User: The target is a DUF393 domain-containing protein from Pseudomonadota.

Target sequence: MAKLEIFYNSACPVCAAGINSQRQRMAQDMTAWKDIATDENLVCEIGAALDTVRHSLHVRDETGTIFVGADAIARLMLETPGQRWLGRLMMWPPFRPVSRFLYDRFADQLFAWNKRHGRW

Starting minibinder: SRKVAILIYAYALVFALNFFGFSEDTLFRFVKKARKAFGLTDEEAEEMERLIEVSSSGEDSEEAEELMKKLAEKYLREARREARRRQ

A model of the two together, with the target as the first chain:
């Protein structure tokens, strides 16, 4: 069973670029990359709405815990050589709300942009 | 608050360097721009430059993590002091 399951949306070109970059940095044998643009039924595995995963990255770990948005990014970084310290920093209590706020503002803008361009 | 905005900028520089792969030279130029935009003191600019230097190895860095935490605690204390003065 993969250590991390990454639920992402490749219909967003910005999201796809970021995911491809992150994918190249991580060990392939313990990650499962689940593209909801290819198979929308994947959202059922985590009990999420399609637009929720389009808006925010979701990561499920081996214990079944689901991380969303900034927390999902941090969880990936904790498993990425050279980024572990930065992942810990994102989850550090004084910074965690800041990281979530910035991610959510970015995700809001990106979601609206993709909708205007008809990507879903 | 000005102190919180500077802290967020420093946080963004660390991500630009270590997540997005911007060069150290590019980040030093961003600090120069921040000096003009925020009116950074010499101390504030030196703190940002030190953070860039410590975090530039591309490897996991406990020193960079600790430095960033210390800066955050310092700047958040200053922001709270400023908020109390406005009351």
């Amino acid at each position: 069973m993969a250590k991390l399951e990454i639920f992402y949306n490749s219909a967003c070109p910005v999201c796809a670029a970021g995911i491809n970059s992150q994918r190249q940095r991580m060990a392939q044998d313990m990650t499962a990359w689940k593209d909801i643009a290819t198979d929308e039924n994947l959202v059922c595995e985590i009990g999420a709405a399609l637009d929720t995963v389009r808006h925010s990255l979701h990561v499920r770990d081996e214990t079944g815990t689901i991380f969303v948005g900034a927390d999902a990014i941090a969880r990936l970084m904790l498993e990425t050589p050279g980024q572990r310290w930065l992942g810990r920093l994102m989850m550090w209590p004084p910074f965690r709300p800041v990281s979530r706020f910035l991610y959510d503002r970015f995700a809001d803008q990106l979601f609206a942009w993709n909708k205007r361009h008809g990507r879903w | 608050s000005r102190k919180v905005a500077i802290l967020i900028y420093a946080y963004a520089l660390v991500f630009a360097l270590n997540f997005f792969g911007f060069s150290e030279d590019t980040l030093f130029r961003f600090v120069k721009k921040a000096r003009k935009a925020f009116g950074l003191t010499d101390e504030e600019a030196e703190e940002m430059e030190r953070l860039i230097e410590v975090s530039s190895s591309g490897e996991d860095s406990e020193e960079a993590e600790e430095l960033m935490k210390k800066l955050a605690e310092k700047y958040l204390r200053e922001a709270r002091r400023e908020a109390r003065r406005r009351q």

Expert: All structures and binding outcomes here are computed predictions, not measurements.

User: Summarise the binding consequence of the binder replacements G58S and M68L.

Expert: Predicted binding is unaltered. In binder helix 4, leucine keeps methionine's hydrophobic contacts with target Leu89 and Phe95, while loop position 58 loses only a glancing contact with target Gly82. The starting sequence remains the working design.

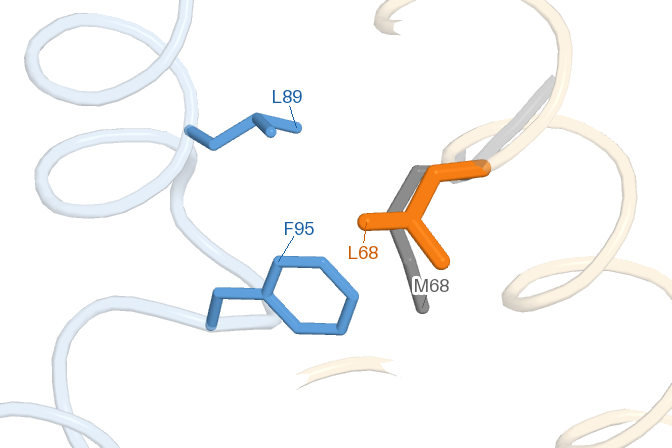
M68L beside target Leu89 and Phe95, with the old side chain gray, the new one orange and target residues blue. These views use one predicted model apiece and draw its polar contacts as dashes; some don't hold up in repeat predictions, and the text doesn't count them.

User: What happens to affinity when S55A, A64P and L76M are introduced?

Expert: Predicted affinity rises. Binder Ala55 in helix 3 and Pro64 in helix 4 rest against target Trp85, as their predecessors do, and Met76 grazes target Pro94. Binder Asn18 gains a hydrogen bond to target Gly82's backbone, though binder Asp60 loses some backbone bonds. The fit around Trp85 may improve, but no single replacement can be credited. All three enter the working design.

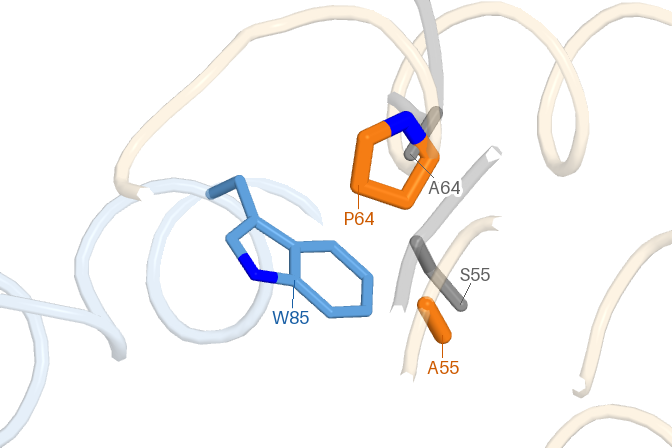
S55A and A64P beside target Trp85.

User: Does Y11F with M68F hurt binding?

Expert: Yes, it hurts predicted binding. Tyr11, in binder helix 1, hydrogen-bonds to target Ser99. Phenylalanine lacks that hydroxyl and shifts toward target Leu86, Met90 and Leu102. Binder position 68 keeps its partners, so the lost bond is a plausible cause.

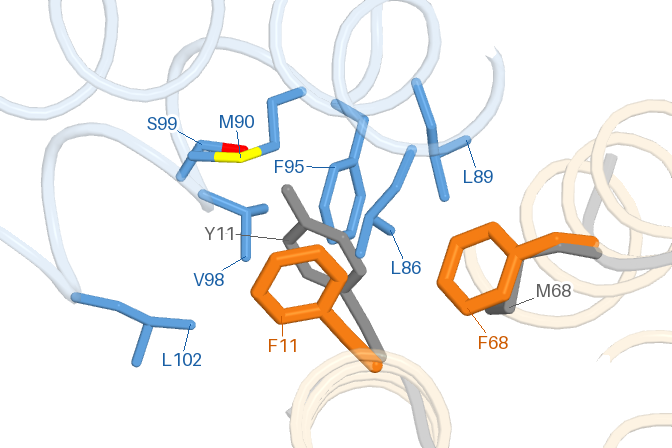
Y11F and M68F with target Leu89, Phe95 and Ser99.

User: Summarise the effect of the I8G, V14Y, P64L variant.

Expert: Predicted binding is greatly reduced. No reliable bound arrangement emerges, so contacts cannot explain it. Binder Val14 and Pro64 both lie against target Trp85 in the working design; larger residues might crowd it, and glycine might destabilise helix 1.

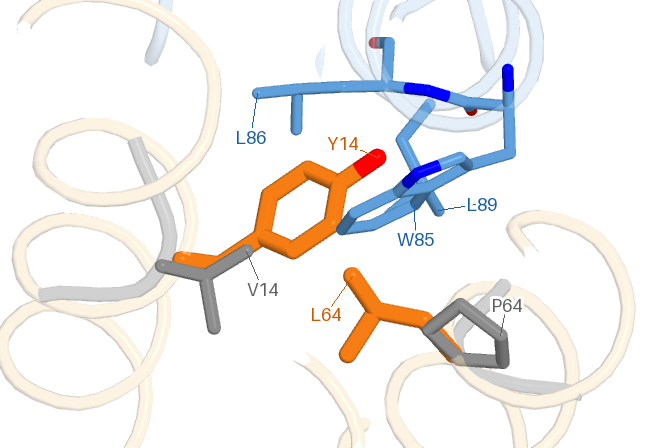
V14Y and P64L laid onto the working design's pose, near target Trp85, Leu86 and Leu89.

User: What happens to affinity with Y11F and F19N?

Expert: Computed affinity falls sharply. The bond to target Ser99 goes again, and binder position 19 trades packing against target Ile73 and Met77 for a backbone hydrogen bond with target Arg25. Small, polar asparagine probably covers that hydrophobic patch poorly.

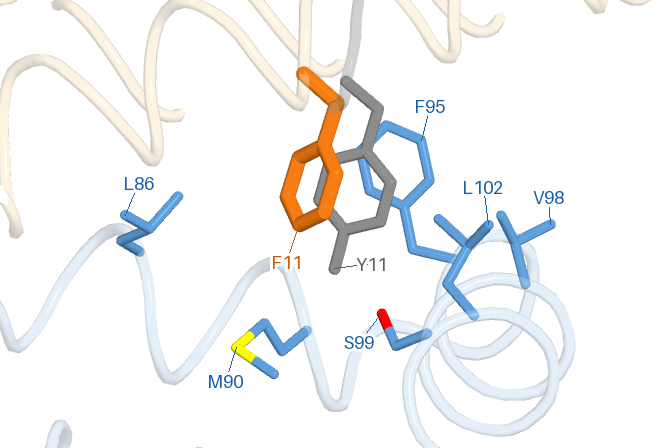
Y11F among target Leu86, Met90, Phe95 and Ser99.

User: Do Y11F, P64A and M76I hurt binding?

Expert: Yes, modelled binding weakens. Binder Ala64 still meets target Trp85, while Ile76 loses a light contact with target Pro94. Binder Phe11 finds extra hydrophobic neighbours but cannot bond to target Ser99. That recurring loss suggests the hydroxyl matters, although Y11F has not appeared alone.

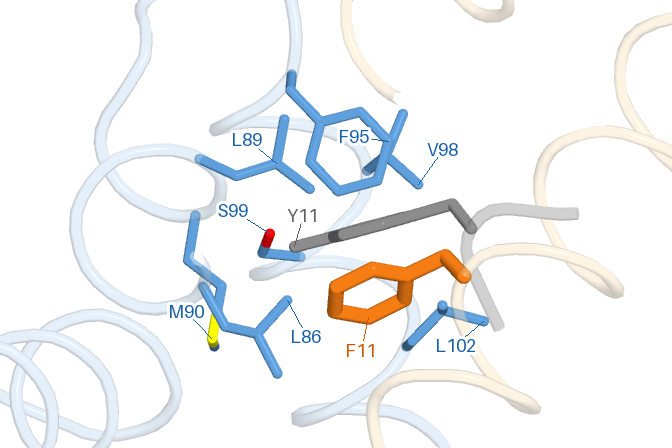
Y11F with target Leu89, Phe95, Ser99 and Leu102.

User: Summarise what N18M, F19I and K69F do to binding.

Expert: Much weaker binding is predicted. Binder Met18 loses asparagine's hydrogen bond to target Gly82, Ile19 retains target Ile73 and Met77, and Phe69 retains target Leu89 and Trp92. Elsewhere, binder Phe15 leaves target Met77 and Leu86, and binder Asp60 loses its salt bridge to target Arg84. These disruptions may outweigh any added hydrophobic packing.

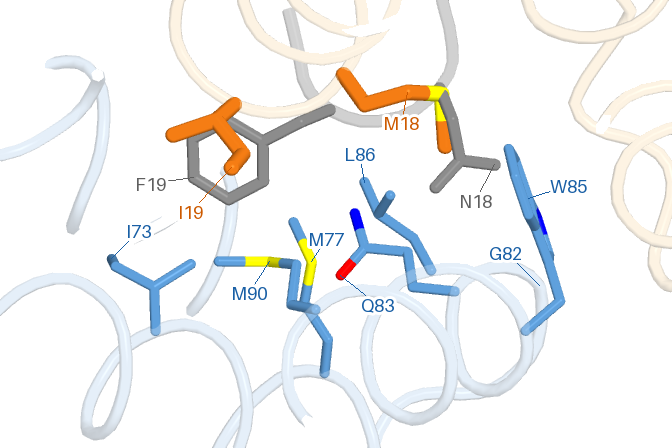
N18M and F19I near target Ile73, Met77, Gly82 and Trp85.

User: How does affinity respond to Y11D and M68F?

Expert: Predicted affinity drops steeply. Binder Asp11 loses target Val98 and Ser99 and puts a charge beside target Phe95 and Leu102. The earlier variant pairing M68F with Y11F suffers less, which points to aspartate, probably because burying a charge is costly.

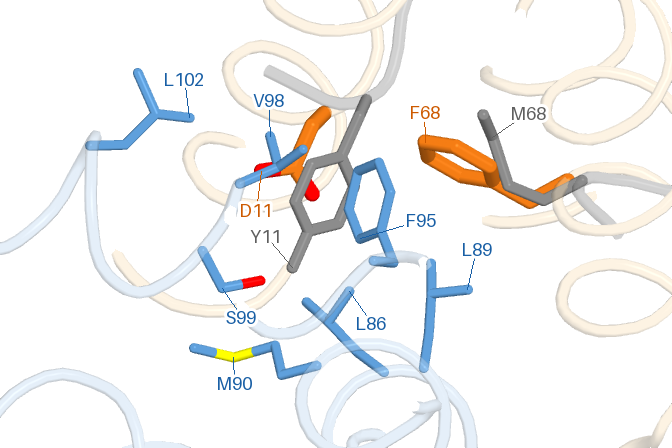
Y11D and M68F with target Leu89, Phe95, Ser99 and Leu102.

User: Do F19H, E62L and P64E hurt binding?

Expert: Yes, predicted binding suffers badly. The variant has no dependable placement on the target, so any explanation is tentative. Histidine may suit target Ile73 and Met77 less well than phenylalanine, and glutamate would bring a charge against target Trp85.

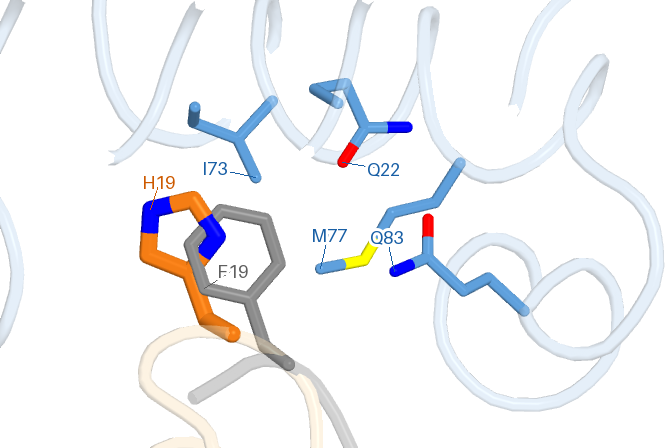
F19H near target Gln22, Ile73, Met77 and Gln83.

User: Summarise the binding consequence of I8F with N18Y.

Expert: Modelled binding is reduced. Binder Phe8 settles against target Val98, while binder Tyr11 loses that contact. Binder Tyr18 hydrogen-bonds to target Trp85 in place of Gly82, and binder Phe19 leaves target Met77. The larger rings may displace useful neighbours.

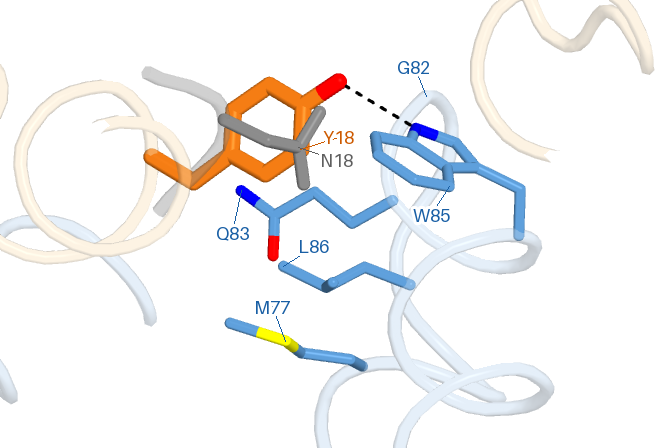
N18Y beside target Gly82, Gln83 and Trp85.

User: What happens to affinity with V14L, F15L and M68I?

Expert: Predicted affinity holds steady. Binder Leu14 only brushes target Leu86, Leu15 keeps target Leu86 and Met90 but loses Met77, and Ile68 keeps target Leu89 and Phe95. These hydrophobic exchanges appear tolerated, but none is carried forward.

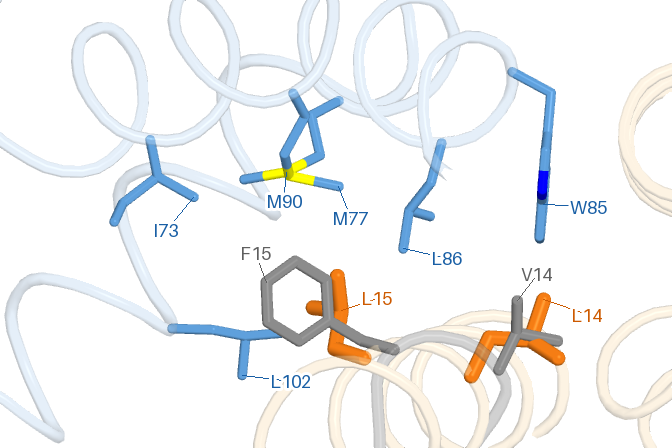
F15L and V14L with target Met77, Trp85, Leu86 and Met90.

User: Does A12V with S57R hurt binding?

Expert: No, it is predicted to help. Val12 in binder helix 1 just reaches target Leu102, which alanine does not, while position 57 in helix 3 has no lasting target contact before or after. The contacts do little to explain the gain. Both replacements join the working design.

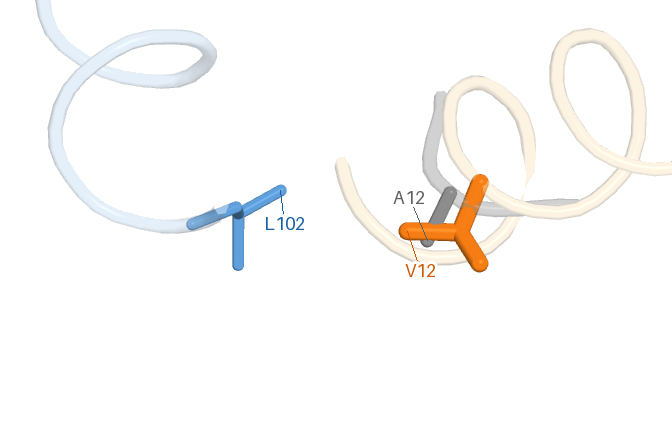
A12V beside target Leu102.

User: Summarise the effect of V14L, A16L and N18Q.

Expert: Computed binding is essentially unchanged. Binder Leu14 keeps target Trp85, and Leu16 makes no stable target contact. Binder Gln18 exchanges the bond to target Gly82 for backbone hydrogen bonds with target Arg25 and Gln83, perhaps an even trade. The working design stays as it is.

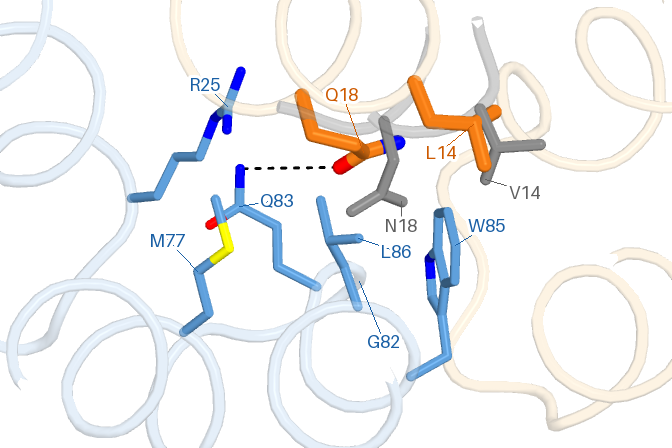
N18Q and V14L near target Arg25, Gly82, Gln83 and Trp85.

User: What happens to affinity when I8V, F15Q and K69L are introduced?

Expert: Expected affinity falls a long way. Binder Val8 meets target Val98, and Leu69 preserves lysine's packing partners. Binder Gln15, however, loses target Met77 and Met90, keeping only Leu86. Since leucine is tolerated at position 15, a polar amide in this hydrophobic patch is the likeliest cause.

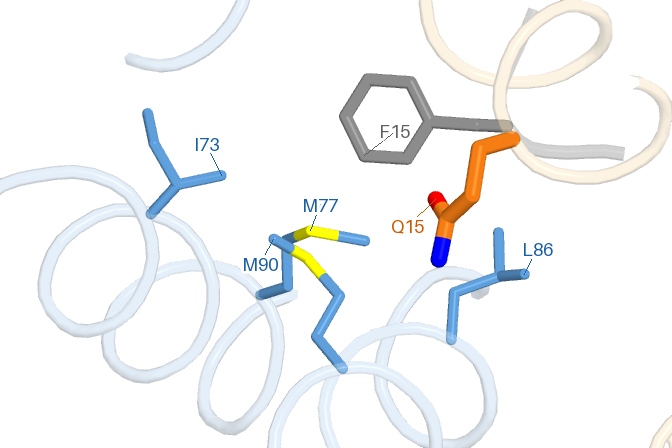
F15Q among target Ile73, Met77, Leu86 and Met90.

User: Does N18L with M68I hurt binding?

Expert: Yes, predicted binding weakens. Binder Ile68 keeps its partners and is tolerated in an earlier variant, so suspicion falls on Leu18, which loses the bond to target Gly82. Its contacts resemble those of the tolerated Gln18, so that bond alone is no explanation. The missing amide, or binder Phe15 losing target Leu86, may contribute.

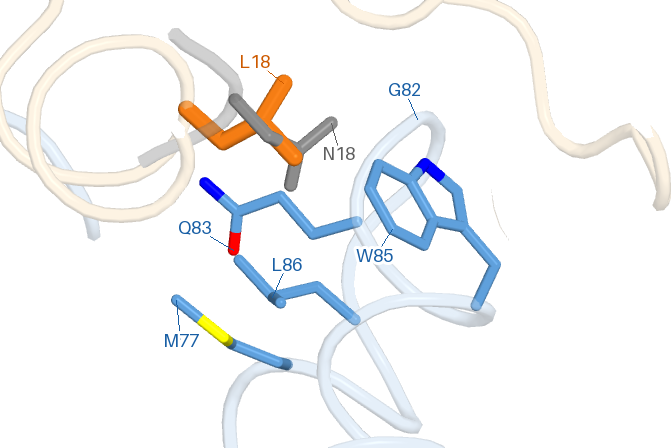
N18L beside target Gly82, Gln83, Trp85 and Leu86.

User: Summarise the binding consequence of Y11A, N18Y and E73K.

Expert: Predicted binding is greatly reduced. Binder Ala11 gives up target Phe95, Val98 and Ser99, and Lys73 loses a faint contact with target Trp92. Binder Tyr18 makes hydrogen bonds, including to target Gly82 and Trp85, but these apparently cannot offset removing the ring and hydroxyl at position 11.

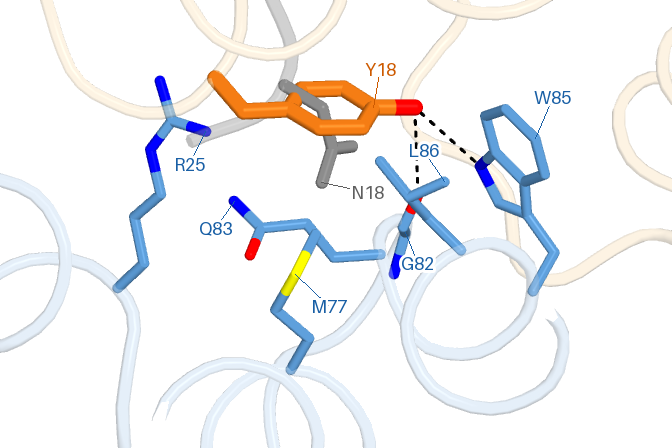
N18Y near target Arg25, Gly82 and Trp85, with the old binder laid onto the new pose.

User: Which design is best overall?

Expert: The working design carrying A12V, S55A, S57R, A64P and L76M. It is predicted to bind far better than the start, with a confidently modelled interface.

Final sequence: SRKVAILIYAYVLVFALNFFGFSEDTLFRFVKKARKAFGLTDEEAEEMERLIEVASRGEDSEEPEELMKKLAEKYMREARREARRRQ

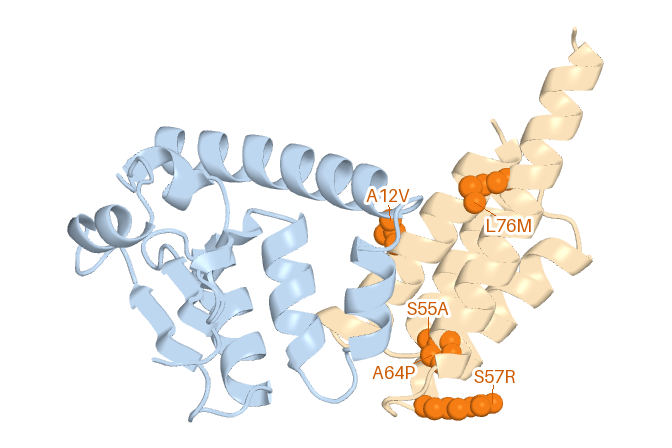
The final complex, with the target pale blue, the binder pale orange and side chains that differ from the start as orange spheres.

User: What does this target want from a binder?

Expert: The predictions favor hydrophobic cover for its helices, with a few well-placed polar contacts. Because the replacements come in groups, individual preferences are inferences.

On binder helix 1, they favor tyrosine at 11, with its ring against target Phe95 and Val98 and its hydroxyl bonded to Ser99. Binder positions 14, 15 and 19 suit hydrophobic side chains: valine or leucine at 14 near target Trp85, phenylalanine or leucine at 15 against target Leu86 and Met90, and phenylalanine at 19 over target Ile73 and Met77. Binder position 18 suits an amide, asparagine or glutamine, beside the target's Gly82 and Gln83 loop.

Elsewhere, compact binder Ala55 and Pro64 meet target Trp85, while binder Met68, Lys69 and Ala72 cover target Leu89, Trp92 and Phe95, with leucine or isoleucine also tolerated at 68. Acidic binder Asp60 and Glu65 pair with target Arg84 and Arg88.

The predictions disfavor binder variants that remove the hydroxyl or add charge at 11, put polar residues at 15 or 19, swap the amide at 18 for a hydrophobic or aromatic group, or crowd target Trp85.